Sequence edits to a minibinder against a Leptospira GHKL domain protein

The target was a GHKL domain protein from Leptospira.

Target sequence: MEFDRLYRQYDYLKKLKSVLYYQGAVTHEVLGNLTEILKDRITNQKGKNKILNVFIEMVQNVSHYSLEKEGDYGVGLIIVKEKNHILKLSTANLLSEETASTLEKKLDHFLSLSEAEVKELYLQKIKGERPKSSKGAGLGFLEILRKSDFPFRSSFEKTPNGNFFFTLTVFFRLG

Starting binder sequence: MIELKPGDVVSRPGFTKIVMYKNGVIVTDVDPEIEKHIDFILSAVKLELSDDGTLRLTLRDGRVLEIPNFERR

Structure prediction before any mutation:
């Protein structure tokens, strides 16, 4: 019935949450445009800057570490959704089996740490041997964990050709 | 039909907005009708808009999806 369809559309609009999808190479232009879109959607939120910093780090990880490349830029999937006052930032990209195995062990370790242990480990890495020679994914994930309102979630799904589809999701409470 | 190019923007007023880039599209404010097609939209290699507001998306393998009620910005 046309009336029922219009009412559902009206009701949906009153509940509409910002949603962003991108799939492709993460060039400097794309990163900038995605960041501005998110920035505009969360302009009035407390903690806007930490949300933006985490988002930039997640998207830069796709550009930097994806097994798929277009030129110098990693190819991946970027999704931002909001539901029930929770902002959900998601990225995905391919990894080799070797990289996926190493990363999975590292992320499991980080997620086992208390908040205090995360801070201590982060400080050790910025002062220790690692910061002198490396801008490694480990430091970036510790930063994400420090700033997020919830532990991040990750998954590693094996592809038919032996690579892995890596996903990362980070949550923030809005409001 | 007019073929869309990088820089072009199409939208359903009050709903989904699609911005064209050389390497793909950014899709924002996705309404439920569009969300069920999101994988198709993100995979499309050609987007065309008709005078009546029908958006035609074509995949690399030639599959086509048409979605009504778009307009060019």
């Amino acid at each position: 019935m046309e009336f029922d369809r219009l009412y559902r559309q009206y009701d949906y609009l009153k509940k509409l949450k910002s949603v962003l999808y991108y799939q492709g190479a993460v060039t400097h232009e794309v990163l900038g445009n995605l960041t501005e879109i998110l920035k505009d959607r969360i302009t009035n939120q407390k903690g806007k800057n930490k949300i933006l910093n985490v988002f930039i780090e997640m998207v830069q990880n796709v550009s930097h570490y994806s097994l798929e490349k277009e030129g110098d830029y990693g190819v991946g999937l970027i999704i931002v959704k909001e539901k029930n006052h929770i902002l959900k930032l998601s990225t995905a990209n391919l990894l080799s089996e070797e990289t996926a195995s190493t990363l999975e062990k590292k992320l499991d370790h980080f997620l086992s740490l208390s908040e205090a242990e995360v801070k201590e480990l982060y400080l050790q890495k910025i002062k220790g041997e690692r910061p002198k020679s490396s801008k490694g994914a480990g430091l970036g994930f510790l930063e994400i964990l420090r700033k997020s309102d919830f532990p991040f979630r990750s998954s590693f799904e094996k592809t038919p050709n032996g690579n892995f589809f890596f996903t990362l999701t980070v949550f923030f409470r809005l409001g | 039909m007019i073929e869309l190019k990088p820089g072009d923007v199409v939208s359903r007023p009050g709903f989904t907005k699609i911005v064209m880039y050389k390497n793909g599209v950014i899709v924002t404010d996705v309404d439920p009708e569009i969300e069920k097609h999101i994988d198709f939209i993100l995979s499309a290699v050609k987007l065309e808009l008709s005078d009546d507001g029908t958006l035609r998306l074509t995949l690399r393998d030639g599959r086509v999806l048409e979605i009504p009620n778009f307009e060019r910005r």

All structures and changes in binding reported here were predicted by computation, and none was measured.

Round 1. The edit L42F was made in the first helix of the binder, where the leucine had packed against the target strand residues Y21, Y22 and Q23. Following L42F, the binder was predicted to bind more weakly, and the starting design remained the parent sequence. The variant could not be placed on the target with confidence, so its contacts were unknown. A rigid aromatic ring may have fitted this stretch of strand less well than the smaller leucine.

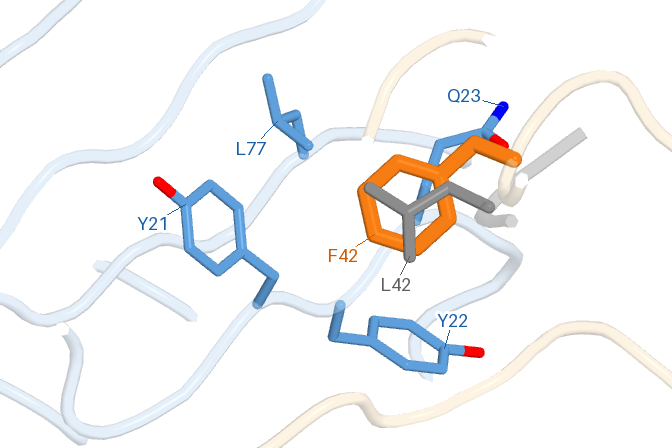
Binder edit L42F near target Y21, Y22, Q23 and L77, with the old side chain in gray, the new one in orange and target residues in blue. Only one of the repeated predictions is pictured each time, with dashes for its possible hydrogen bonds; a bond that most other predictions lack is treated as absent in the text.

Round 2. E35N altered a glutamate in the same helix that had formed a hydrogen bond to target Y21 and a salt bridge with target K81. In the calculation, E35N appeared to compromise binding, and it was not kept. No reliable binding arrangement emerged. Asparagine can form hydrogen bonds but is shorter and uncharged, so the loss of reach and of the ion pair offered a plausible explanation.

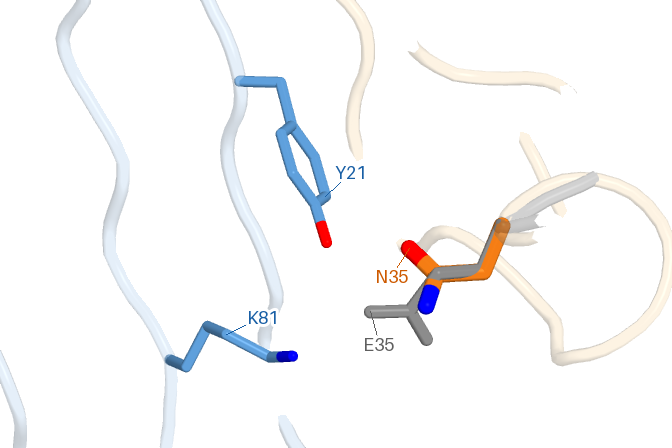
Binder edit E35N, overlaid on the parent pose, with target Y21 and K81.

Round 3. I26Y fell in the third strand of the binder, where the isoleucine had rested against target Y22 and the helix residues L34 and I37. With I26Y installed, the design was predicted to be an inferior binder and was set aside. Its position on the target was uncertain. This largely hydrophobic patch between strand and helix probably accommodated a compact aliphatic group more readily than a long ring ending in a hydroxyl.

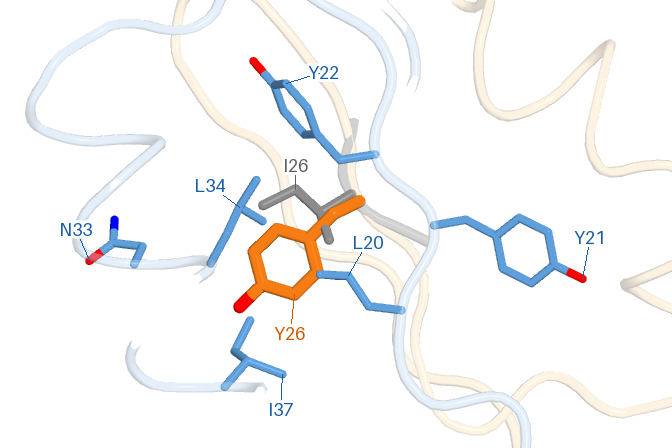
Binder edit I26Y with target L20, Y21, Y22, N33, L34 and I37.

Round 4. V30L changed a valine in the binder loop after the third strand, which had packed on target Y21. The predicted affinity of the V30L variant came out behind that of the parent sequence. The model gave no dependable complex. Leucine is also hydrophobic, but it is longer and branches farther from the backbone, which suggested that shape mattered at this position.

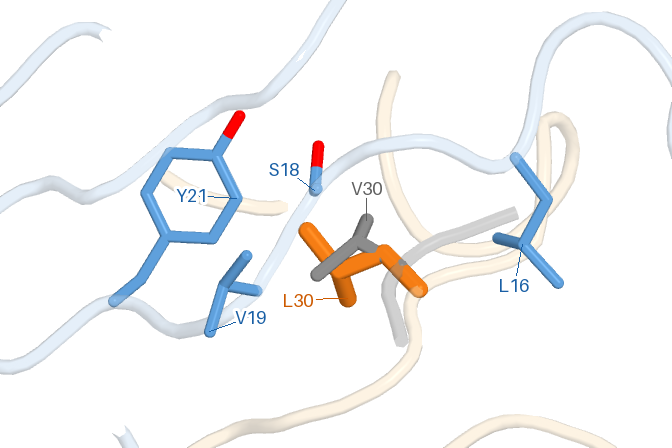
Binder edit V30L with target L16, S18, V19 and Y21.

Round 5. P32E replaced a proline in the first helix of the binder that had only grazed target Y12. In essence, P32E left predicted binding as it was, and the parent sequence was retained. The glutamate made no persistent contact with the target. The position probably lay too far toward the edge of the interface for an added charge to matter.

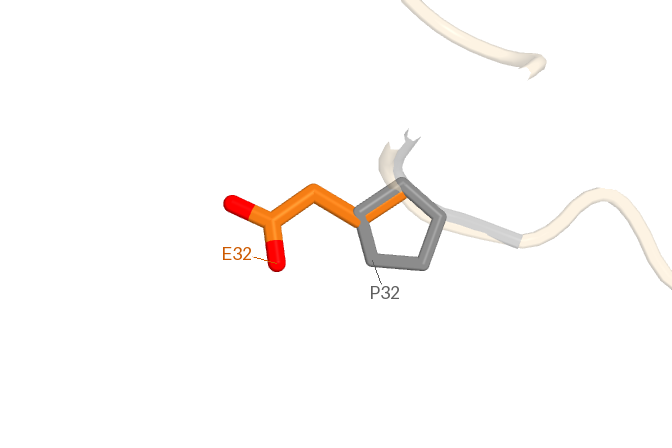
Binder edit P32E, with the parent overlaid on the variant pose and no target residue close enough to be drawn.

Round 6. G24W was introduced in the third strand of the binder, at a glycine that had made marginal contact with target Q23. Following G24W, modelled binding was weaker, and the edit was dropped. The placement of the variant was unresolved. Glycine permits close approaches and backbone angles that other residues disfavor, and either property might have been needed beside binder N23, which hydrogen-bonded to target E70.

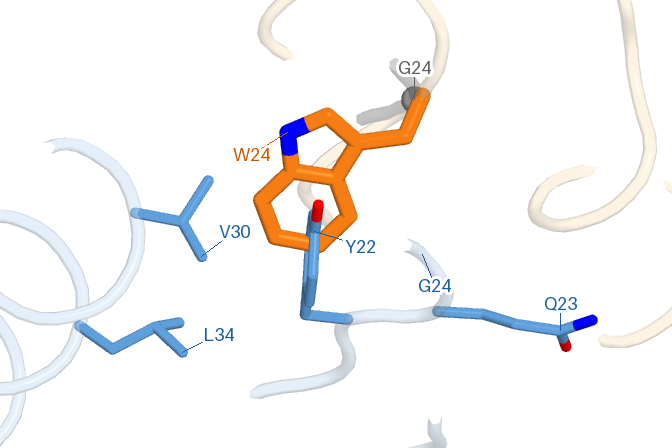
Binder edit G24W, overlaid on the parent pose, with target Y22, Q23, G24, V30 and L34.

Round 7. E35M returned to the binder glutamate that linked target Y21 and K81. According to the prediction, E35M appeared to impair binding, and the glutamate stayed. No trustworthy pose was obtained. Methionine has similar length and flexibility but no carboxylate, so reach alone was apparently insufficient.

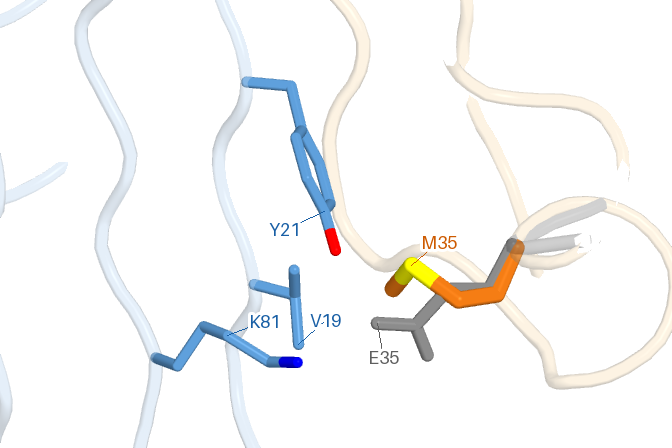
Binder edit E35M, overlaid on the parent pose, with target V19, Y21 and K81.

Round 8. E35Y put an aromatic residue in place of the same glutamate, the hydrogen-bond partner of target Y21 and ion-pair partner of target K81. With E35Y installed, the design was computed to be a poorer binder and was not carried forward. Its docking was ambiguous. Tyrosine could in principle stack on a ring or offer a hydrogen bond, but like asparagine and methionine it lacked a negative charge, the likeliest shared cause.

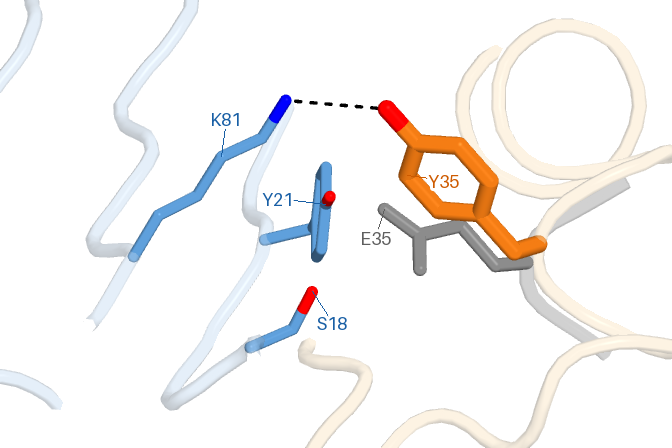
Binder edit E35Y with target S18, Y21 and K81.

Round 9. V30D placed an acidic residue at the binder loop position where valine had lain against target Y21. Set against the parent sequence, the expected affinity of the V30D variant came out behind. The new contacts could not be reliably assigned. Aspartate is near valine in size, but shielding its charge from water beside an aromatic ring would be costly. Together with V30L, this pointed to a need for both small size and nonpolar character.

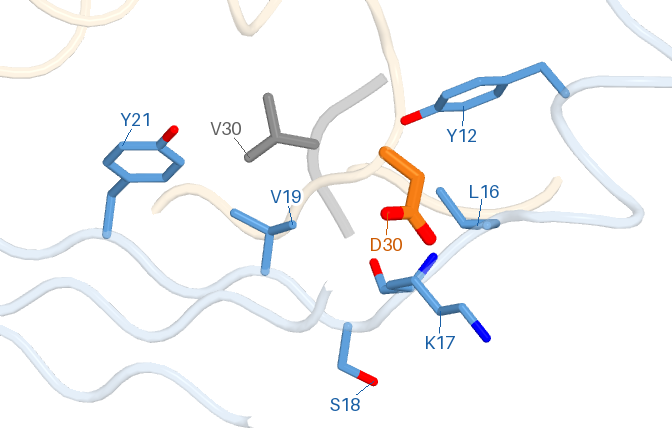
Binder edit V30D, overlaid on the parent pose, with target Y12, L16, K17, S18, V19 and Y21.

Round 10. G24Q gave a flexible polar side chain to the binder glycine that had brushed target Q23. What G24Q did was reduce predicted binding by a large margin, and the glycine was kept. No well-defined complex was found. Because glutamine fared even worse than the larger tryptophan, bulk alone did not account for the results. A requirement for glycine itself fitted both losses, although it left their difference unexplained.

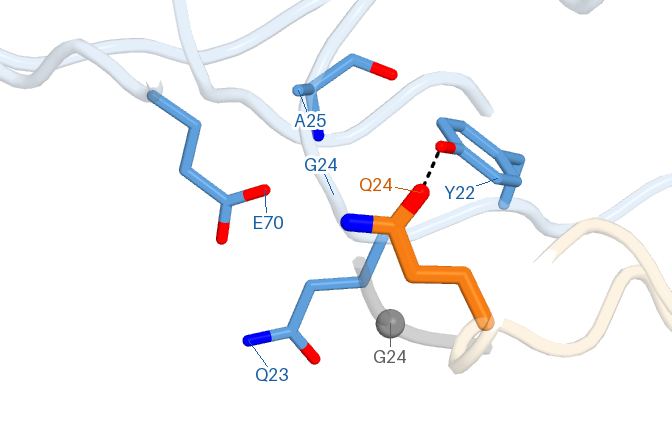
Binder edit G24Q with target Y22, Q23, G24, A25 and E70.

Round 11. V25Y altered a valine in the third strand of the binder that had lightly touched target Y21, Y22 and Q23. Following V25Y, the binder was predicted to hold the target more weakly, and the parent sequence stood. The variant had no convincing placement. The light contacts of the valine did little to explain the loss, though a large ring might have crowded the neighboring strands or disturbed the binder's own packing.

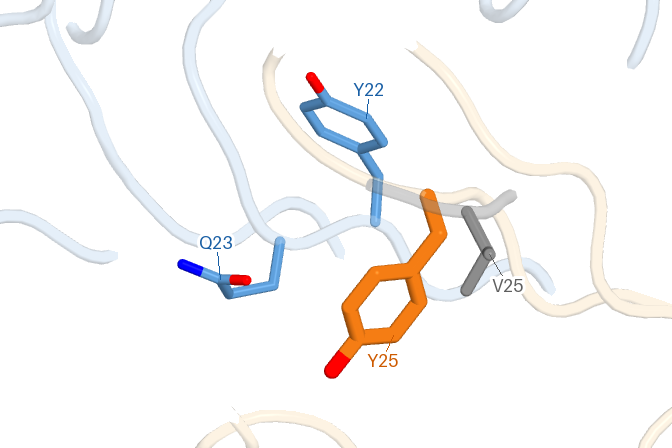
Binder edit V25Y with target Y22 and Q23.

Round 12. F15G removed an aromatic side chain from the second strand of the binder, where it had made only glancing contact with target Y12. In the calculation, F15G appeared to boost binding, and the variant became the parent sequence. The glycine lay just within reach of target K17, and elsewhere binder N23 gained packing against target E70. Removing a bulky peripheral group may have let the binder settle differently, but the contacts at the edited position did not themselves explain the gain.

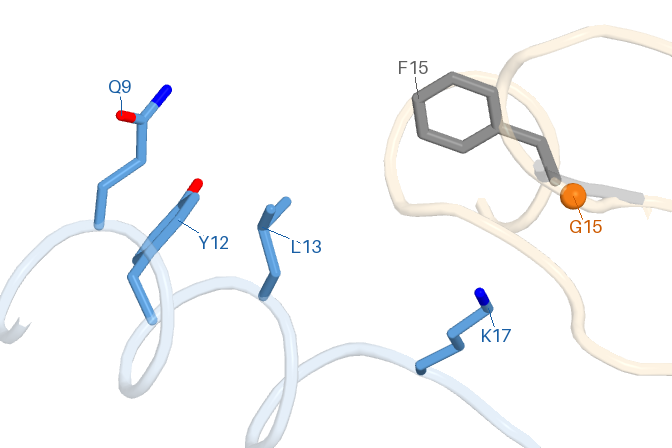
Binder edit F15G with target Q9, Y12, L13 and K17.

Round 13. E35M was tested again, now in the F15G background. Here the glutamate had hydrogen-bonded to target S18 and Y21, packed on that tyrosine and formed the salt bridge with target K81. With E35M installed, the design was predicted to be a far inferior binder, and the edit was discarded. Once more the pose was indeterminate. The drop was larger than in round 7, possibly because the carboxylate now supported a more extensive polar network.

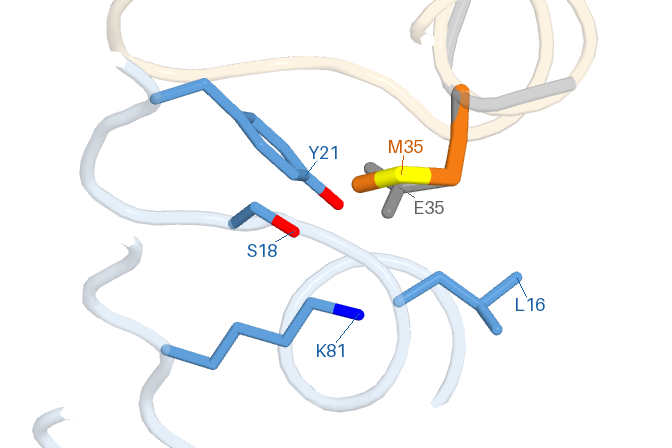
Binder edit E35M, overlaid on the parent pose, with target L16, S18, Y21 and K81.

Round 14. T28S removed a methyl group from a threonine in the third strand of the binder, which in the parent sequence had packed on target I37. The computed affinity of the T28S variant came out ahead, and F15G+T28S became the parent sequence. The serine still packed on target I37, while binder N23 lost its packing against target E70. These contacts gave no clear reason for the improvement. A smaller side chain may simply have sat more comfortably against the target helix.

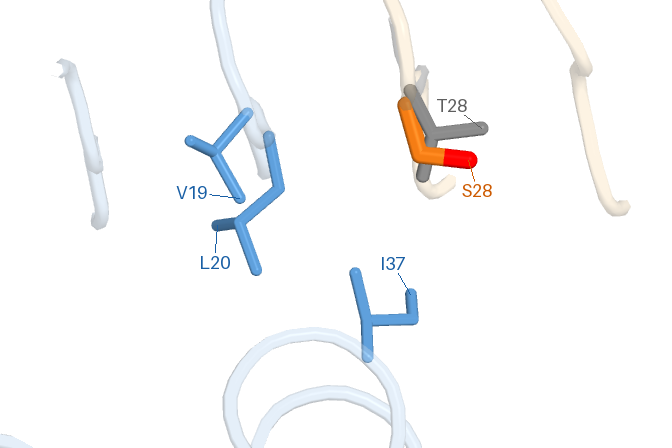
Binder edit T28S with target V19, L20 and I37.

Round 15. Y21M changed the binder's own Y21, in its second strand, which had packed on the target helix residues E29, V30 and N33 and hydrogen-bonded to the last of these. What Y21M did was increase predicted binding, and it joined the parent sequence. The methionine stayed against target E29 and V30, left N33 and reached target Y22. Binder I26 now packed on target N33, and binder N23 regained its packing on target E70. A flexible nonpolar chain probably fitted between the target helix and strand well enough to outweigh the lost hydrogen bond.

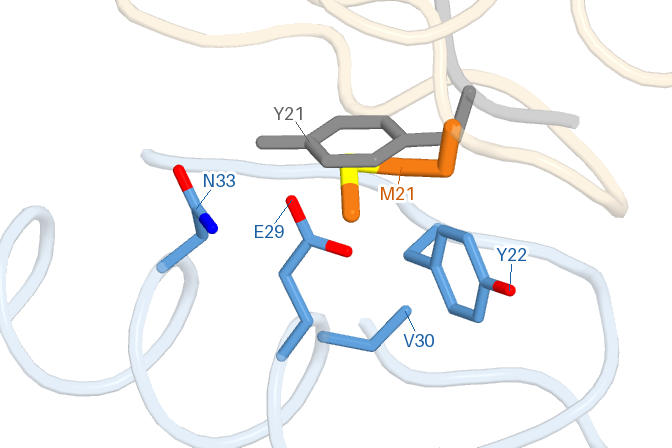
Binder edit Y21M with target Y22, E29, V30 and N33.

Round 16. V30I lengthened the binder loop valine, which by then packed on target S18 and Y21 and shared a backbone hydrogen bond with that serine. Following V30I, predicted binding was weaker, and the valine was retained. The isoleucine still packed on target Y21, but the contacts with S18 disappeared, while binder S28 gained packing on target L20. The extra carbon may have pushed the loop away from the target strand, in keeping with the preference for a small nonpolar residue inferred from V30L and V30D.

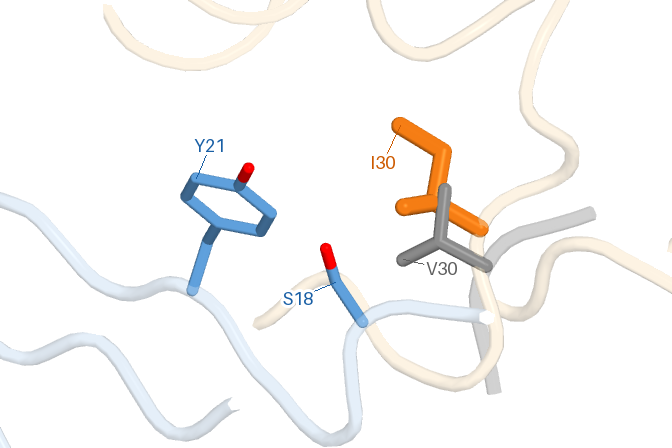
Binder edit V30I with target S18 and Y21.

The best design overall was F15G+T28S+Y21M. It was predicted to bind far better than the starting design, and its interface was modelled with confidence.

Final binder sequence: MIELKPGDVVSRPGGTKIVMMKNGVIVSDVDPEIEKHIDFILSAVKLELSDDGTLRLTLRDGRVLEIPNFERR

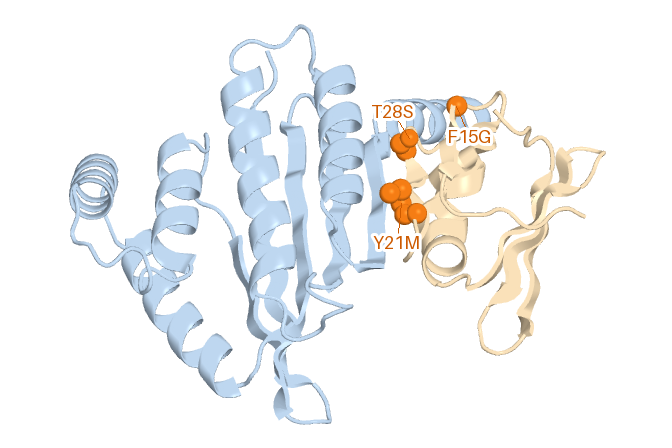
The final complex, with the target in pale blue, the binder in pale orange and side chains that differ from the start as orange spheres.

Taken together, the predictions favored a binder that paired with the target strand, through backbone hydrogen bonds from binder V27, D29 and V30 to target Y21, V19 and S18, respectively. Target Y21 was central, with binder V30, E35, I38 and L42 packed around it. Here the predictions favored valine at binder position 30, leucine at 42 and glutamate at 35, whose carboxylate engaged target S18, Y21 and K81. Toward target Y22 and the adjacent helix, they favored nonaromatic side chains of moderate or small size: flexible methionine at binder position 21, isoleucine at 26 and serine at 28, facing target I37. Binder N23 supplied a hydrogen bond to target E70, although neither it nor I38 was varied.

At the periphery, glycine was preferred to phenylalanine at binder position 15, and proline and glutamate were about equivalent at 32. The predictions argued against removing the charge at binder position 35, adding a side chain at 24, enlarging or charging the valine at 30, and introducing aromatic rings at 25, 26 or 42.